A helical minibinder on a bacterial NAD(P)-binding domain

The surface covered by this binder has a hydrophobic helical stretch, rich in aromatic side chains, bordered by loops and short strands that offer lysines and other polar groups. It belongs to a bacterial NAD(P)-binding domain-containing protein. The binder, 93 residues long, meets it with two helices and the loop between them. All structures and outcomes here are computational predictions, not measurements.

Target sequence: MNIAIFGATGFSGKDILHEVLAQNHKVTILVRNISAITIQHPNLTILQGNVLNATDVAKALTNQDVVINSLGVGGKGDGKPTTFISDATKIIVEEMEKQKVPRLIAMSNIGAGNSVAFQPKLFTKFILPYFMKWLQVIIDDKNRMEPIIMQSSLQWIILRFPNITDKPAKKTISTSLDGECLKMSITNKDVASFMVKQITDDTFLRQAPSVSN

Starting binder sequence: SEEEKKRAREKMKQIASSLGDHLMEMAKIPDEKLTGEDYKFIREMKDRAFDILEIMKGIDPNSEEIEEKVKEPEKEYEEWKKEAEKFIEEKKQ

Backbone model:
């Protein structure tokens, strides 16, 4: 299949790119800095550009079957309010609809949407909010991103992850549509494997599960 | 006793708040002050903070053993805090 990946240079994006190529998909990535990509593969097309530029996004979406959106704000974030992810997602969704690219698989976070509505109340109400303040600017941006995707005509899947670690794959995962995240982390390799599975798996079509291990 | 439970729950809230505050401080360090190794360190500190949070998530807030159970995440937090404060102070220089 023809796959476009946004955010391929990020912590999760590198593993997602590797997994998609290992499954023999044709992959197009859009990156600000080509030197950040060291992988050479006959199925990989690298475009230099800005995800906030609609013309650059349109070029990346040419003849694509699926889009994987793994955009983030870098390794540490900067703690400042941002609309980068939602702004880029708006452009991506609009160009996908215009070019009739049907499927979007988007990375989101625990805390976005209804992910806290069904969690254990003492921890969720009295412990987690005190911790989560350092992530709130990212969660705010994801809360802008998710409705943009959900209100689209696309075959979208939104995956809400907790902390993504660089530990060895556990190969088993837990999913929840009730907003509960059973663990506070998930391994980066299991994130990549699960996101790539959504290319052809309709189990979570137009749903936003929390995914952890 | 109910006093022990209240004290332990308050300690867990303070740990969670302090973890969040220090992670926020690290996030605000300008990129020009950070090396690749610094970004790796910050990611590892984030991972450990979530591990501490997961331990606290597993503690029954009504347990009669709650003060004993909070000792483990408290010990991990104190070690974490020392490393976080050292790193943050070094980046102010």

Each step alters the working design, meaning the best binder found so far, and is judged against it. Substitutions are always in the binder.

The first step is E54L, in the second helix. Carrying it, the binder is predicted to underperform the working design by a wide margin. Glu54 lies against the target's Met184, and leucine might seem a natural partner for methionine, but the variant has no reliable bound position. The glutamate may supply something that hydrocarbon alone cannot.

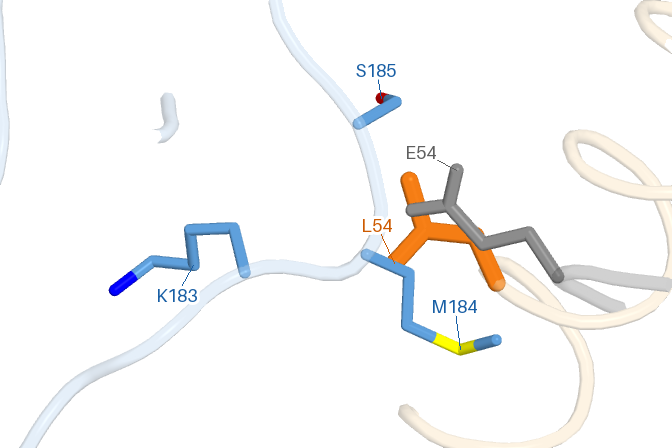
E54L beside target Lys183, Met184 and Ser185, with the old side chain gray, the new one orange and target residues blue. Dashes in these pictures mark polar contacts in a single prediction; only those that persist from model to model count as bonds in the text.

One would expect the next variant, combining A16Y, L19N and F50M, to bind far more weakly. Originally Ala16 touches the target's Ile127, Leu19 touches Phe131, and Phe50 rests among Phe131, Trp134, Asn163 and Met184. The variant cannot be placed with confidence. Added bulk, added polarity and a lost ring could each disturb this packing, and their effects cannot be separated.

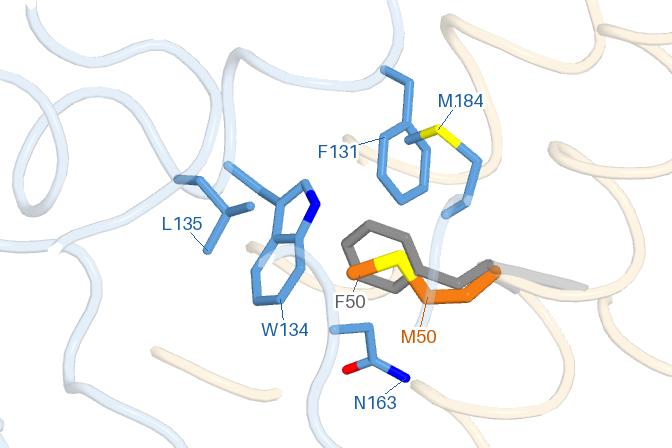
F50M, with the variant laid onto the earlier design's pose, near target Phe131, Trp134, Asn163 and Met184.

The binder bearing M24Q is predicted to stick about as well as the working design. Glutamine in the first helix leans on the target's Trp134 just as methionine does, although binder Ile42 loses touch with Lys76. The position appears to tolerate a polar tip on a side chain of similar length. The working design keeps methionine.

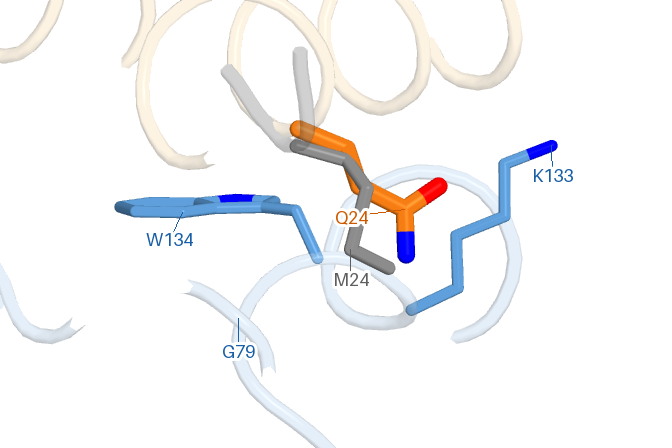
M24Q with target Gly79, Lys133 and Trp134.

If F50I is engineered into the binder, the target is expected to find it a much looser partner. The phenylalanine ring reaches the target's Phe131, Trp134, Asn163 and Met184, whereas isoleucine yields no dependable model of the complex. Hydrophobicity alone seems insufficient: a short, branched side chain probably cannot span the space that a flat ring fills.

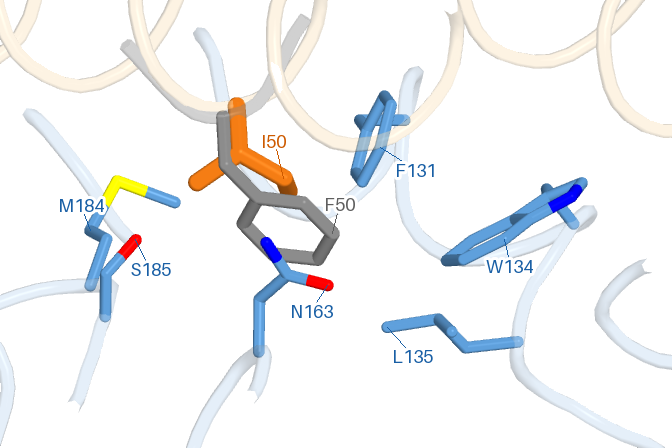
F50I among target Phe131, Trp134, Leu135, Asn163 and Met184.

With A27I, the binder outperforms the working design in predicted binding. Ala27, at the end of the first helix, touches the target's Asp78 and makes a backbone hydrogen bond to Lys76. Isoleucine keeps both and adds packing against Lys76, Gly79 and Trp134, while binder Ile42 loses its contact with Lys76. The larger side chain plausibly fills a gap between the target's loop and its tryptophan. A27I joins the working design.

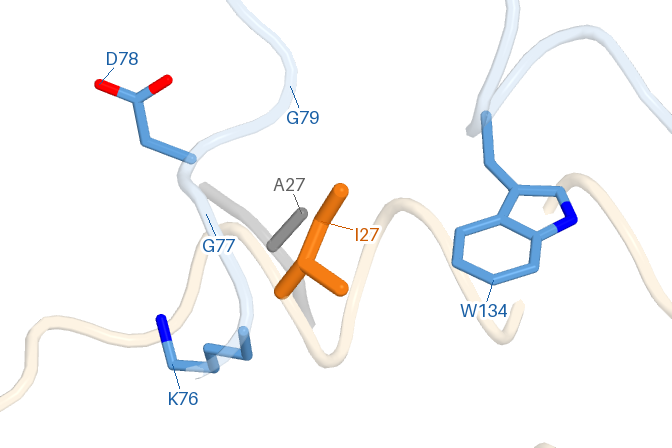
A27I between the target's Lys76 to Gly79 loop and Trp134.

The L53E variant would be expected to bind much less tightly. Leu53, in the second helix, sits against the target's Phe123, Phe131 and Met184, and with glutamate no convincing complex emerges. The likely reason is that a carboxylate would have to shed water among side chains that offer it neither a countercharge nor a hydrogen bond donor.

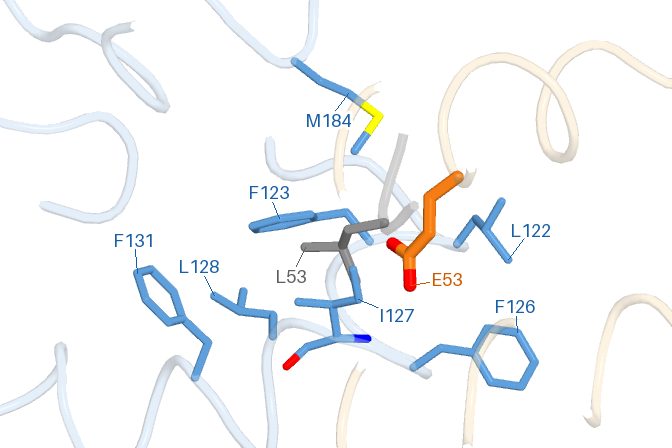
L53E near target Phe123, Leu128, Phe131 and Met184.

Bearing E54I, the binder is predicted to stick far worse. In the current working design, Glu54 lies along the target's Lys183 and Met184 and hydrogen bonds to the Met184 backbone. The isoleucine variant's placement is uncertain. Neither leucine nor isoleucine has a side chain that can make this bond, which suggests that the polar end of the glutamate matters.

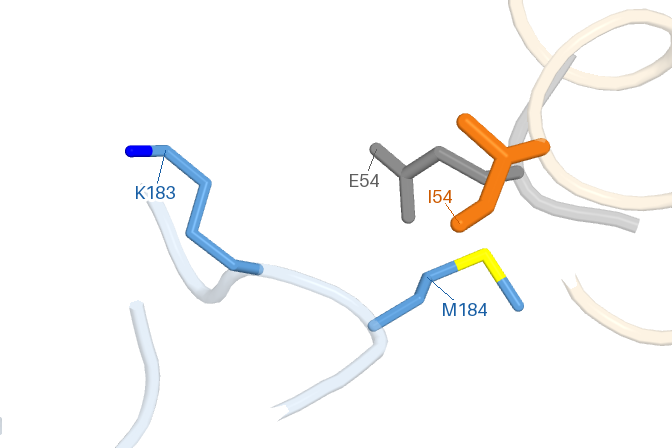
E54I beside target Lys183 and Met184.

Engineering in A16K should, by prediction, give the target a far looser partner. Ala16 now fits against the target's Ile127 and Phe131, and lysine leaves the binding arrangement unresolved. A long, charged side chain probably finds neither room nor a polar partner there. The earlier tyrosine result agrees with a need for smallness, though it involved other substitutions.

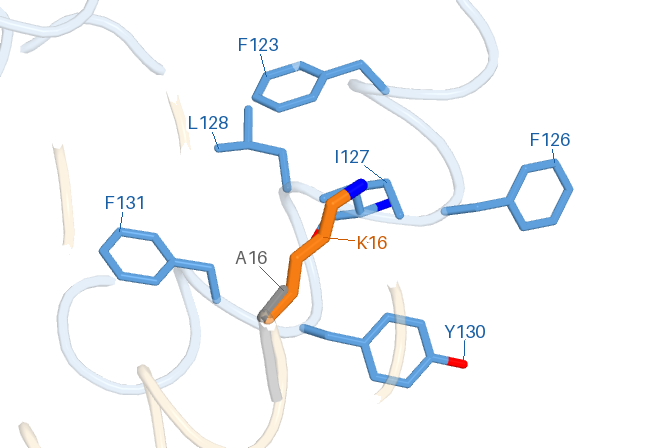
A16K, with the variant laid onto the earlier design's pose, near target Ile127, Tyr130 and Phe131.

A binder carrying S17N, D47N and L53Y together falls far below the working design in computed binding. Beforehand, Ser17 touches the target's Tyr130 and hydrogen bonds to Lys133, Asp47 hydrogen bonds to Asn163 and touches Thr165, and Leu53 occupies its hydrophobic site. No trustworthy pose remains. Tyrosine may crowd that site, but either altered hydrogen bonding group could also be responsible.

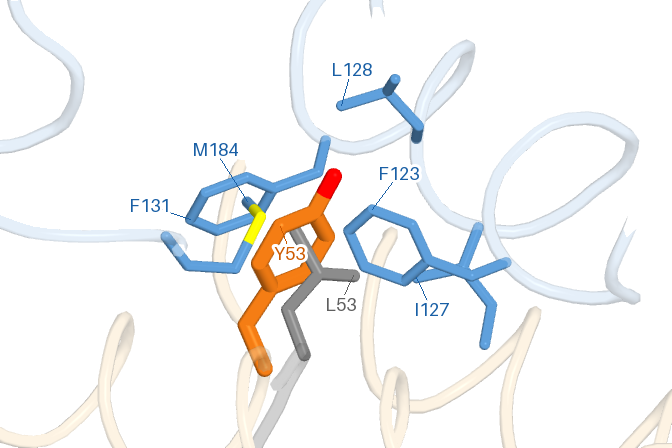
L53Y with target Phe123, Ile127, Leu128, Phe131 and Met184.

One would expect A49G to weaken binding greatly. The methyl group of Ala49 rests on the target's Phe131, and the glycine variant has no well-defined place on the target. Glycine removes that contact and also makes the helical conformation less favorable, so the cost may come from both the interface and the binder's second helix.

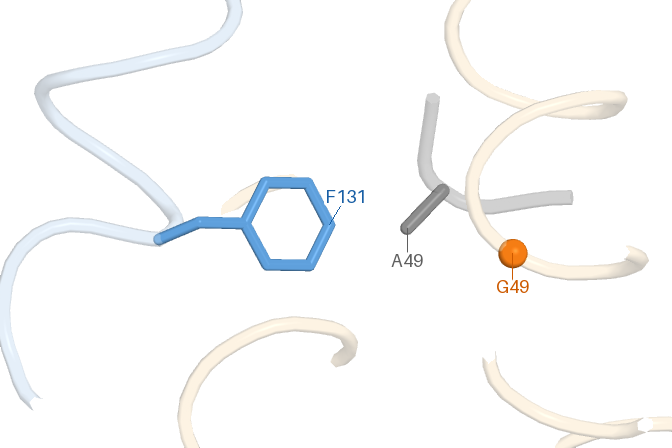
A49G opposite target Phe131.

The binder bearing S1G, M24Q and F50Y is predicted to stick better than the working design. Position 1 makes no steady contact with either side chain, Gln24 stays on the target's Trp134, and Tyr50 keeps the neighbors that phenylalanine had. Nearby, binder Glu54 gains a salt bridge with Lys183, and Lys57 shifts its hydrogen bond from the backbone of Leu182 to that of Cys181. Tyrosine is a plausible contributor, since M24Q alone changed little, but the step does not isolate it. All three are carried forward.

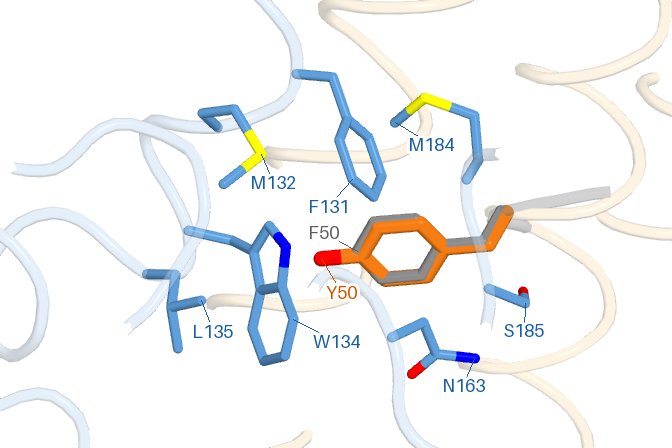
F50Y among target Phe131, Trp134, Asn163 and Met184.

If M26F, L53F and E54T are introduced together, the target is expected to find the binder a much looser partner. Met26 only grazes the target's Lys76, Leu53 at this stage contacts Phe123 and Phe131, and Glu54 holds Lys183 and the Met184 backbone. The variant cannot be reliably positioned. Threonine cannot form the salt bridge, and a rigid ring may fit poorly at 53, but neither can be singled out.

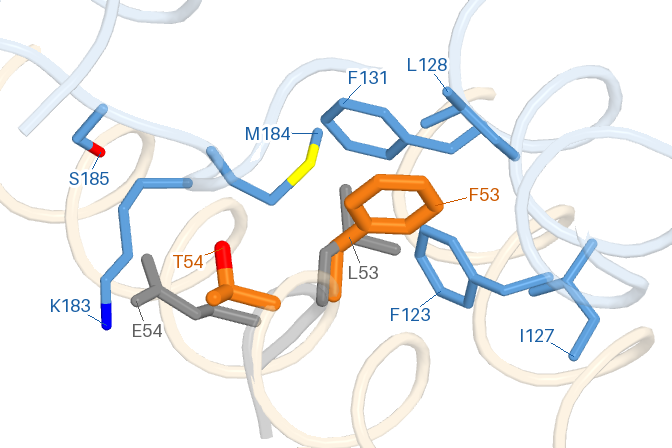
L53F and E54T, with the variant laid onto the earlier design's pose, near target Phe123, Phe131, Lys183 and Met184.

Carrying L53M, the binder is predicted to outperform the working design. Methionine keeps leucine's contacts with the target's Phe123 and Phe131, reaches Leu128 and restores contact with Met184, while binder Lys57 settles against Leu182. A longer, unbranched side chain seems able to follow the shape of this hollow without bringing in a charge or a rigid ring. L53M is retained.

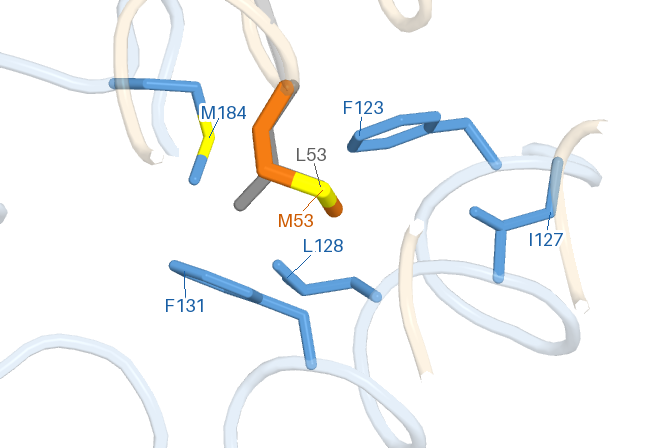
L53M with target Phe123, Leu128, Phe131 and Met184.

The S17P variant would be expected to bind far more weakly. Proline still touches the target's Tyr130 but lacks serine's hydrogen bond to Lys133. Other contacts along the first helix also disappear: binder Met12 with Ile127, Lys13 with Tyr130 and Ile27 with Gly79. Proline has no backbone amide hydrogen, and these scattered losses suggest that it distorts the helix.

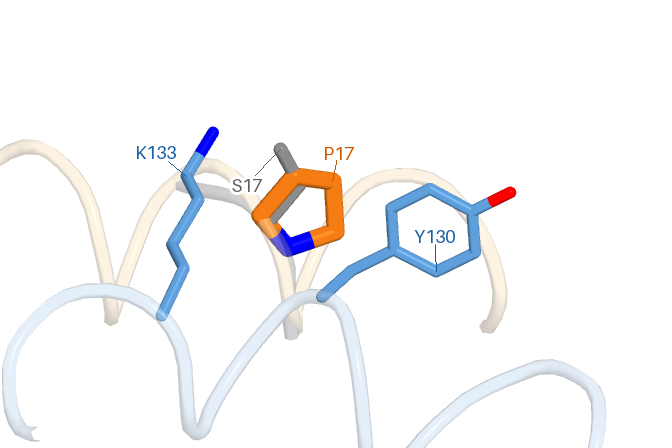
S17P beside target Tyr130 and Lys133.

With S17A, D31G and Y50F, the binder sticks far worse in the prediction. Ala17 stays against the target's Tyr130 but cannot bond to Lys133, and Gly31 gives up the salt bridge to Lys76. Phe50 keeps its packing but lacks the hydrogen bond to Trp134 that Tyr50 makes in the working design. Binder Ile27 and Ile29 also lose their backbone bonds to Lys76, and Ile27 its packing there. The polar contacts appear to matter collectively, though their individual shares are unknown.

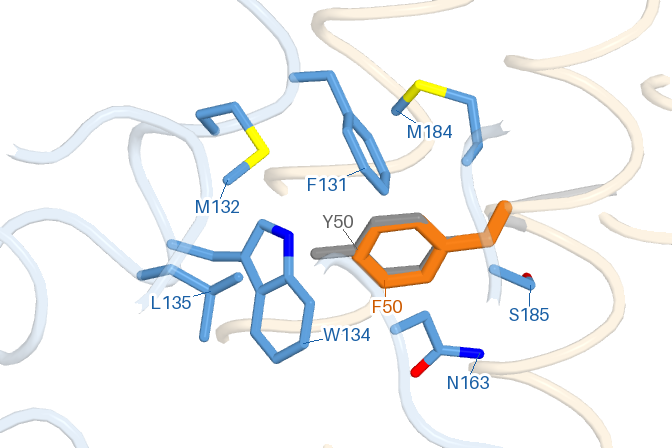
Y50F among target Phe131, Trp134, Asn163 and Met184.

If R9L is engineered in, the target is expected to find the binder an essentially unchanged partner. Arg9 only brushes the target's Leu122, and leucine brushes Ile127 instead, while binder Ala16 loses contact with Ile127. The position seems too peripheral for extra hydrophobicity to pay, and arginine stays.

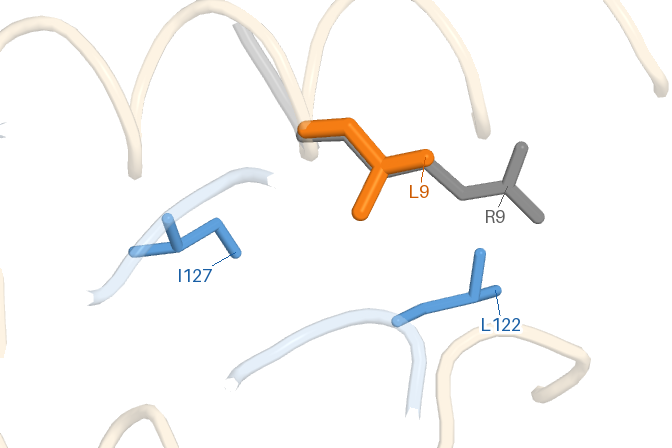
R9L near target Leu122 and Ile127.

Carrying I27R, the binder underperforms the working design in predicted binding. Arginine keeps the backbone hydrogen bond to the target's Lys76 and the contact with Trp134, and adds a bond to the Lys76 backbone. However, it loses isoleucine's packing against Lys76 and Gly79. The new bond apparently does not repay that loss, and a positive charge beside lysine may add to the cost.

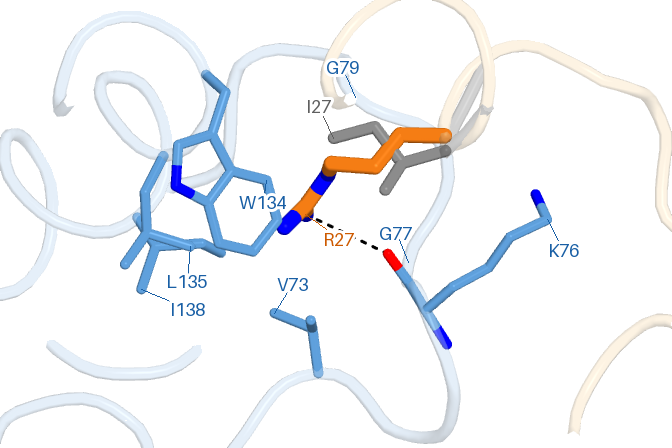
I27R with target Lys76, Gly77, Gly79 and Trp134.

The best design overall carries S1G, M24Q, A27I, F50Y and L53M. It is predicted to bind far better than the starting binder, and its interface is modelled with confidence.

Final binder sequence: GEEEKKRAREKMKQIASSLGDHLQEMIKIPDEKLTGEDYKFIREMKDRAYDIMEIMKGIDPNSEEIEEKVKEPEKEYEEWKKEAEKFIEEKKQ

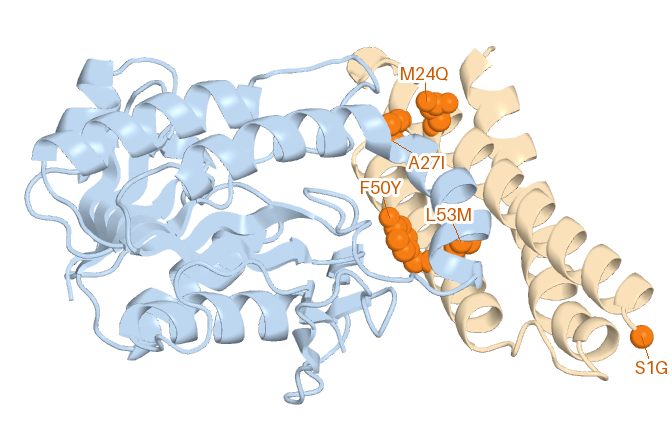
The final complex, with the target pale blue, the binder pale orange and the side chains that differ from the start as orange spheres.

On this target, the predictions favor closely fitted hydrophobic packing around Phe123, Ile127, Phe131 and Trp134. The binder does best with an aromatic ring at 50, with tyrosine also able to hydrogen bond to Trp134, a flexible methionine at 53, and isoleucine at 27 between the tryptophan and the Lys76 loop. Small alanines at 16 and 49 sit against Phe131, with Leu19 and Leu23 completing its cover.

Around this core, the predictions favor keeping the polar partners: binder Glu54 for Lys183 and the Met184 backbone, Ser17 and Asp21 for Lys133, Asp31 and the neighboring backbone for Lys76, Asp47 for Asn163, and Asp51 for Lys167. Of these, Glu54 has the most direct support. Positions 9 and 24 tolerate the changes tried. The predictions disfavor charge at 16, 27 or 53, aliphatic replacements for Glu54, isoleucine in place of the ring at 50, and proline or glycine within the contacting helices.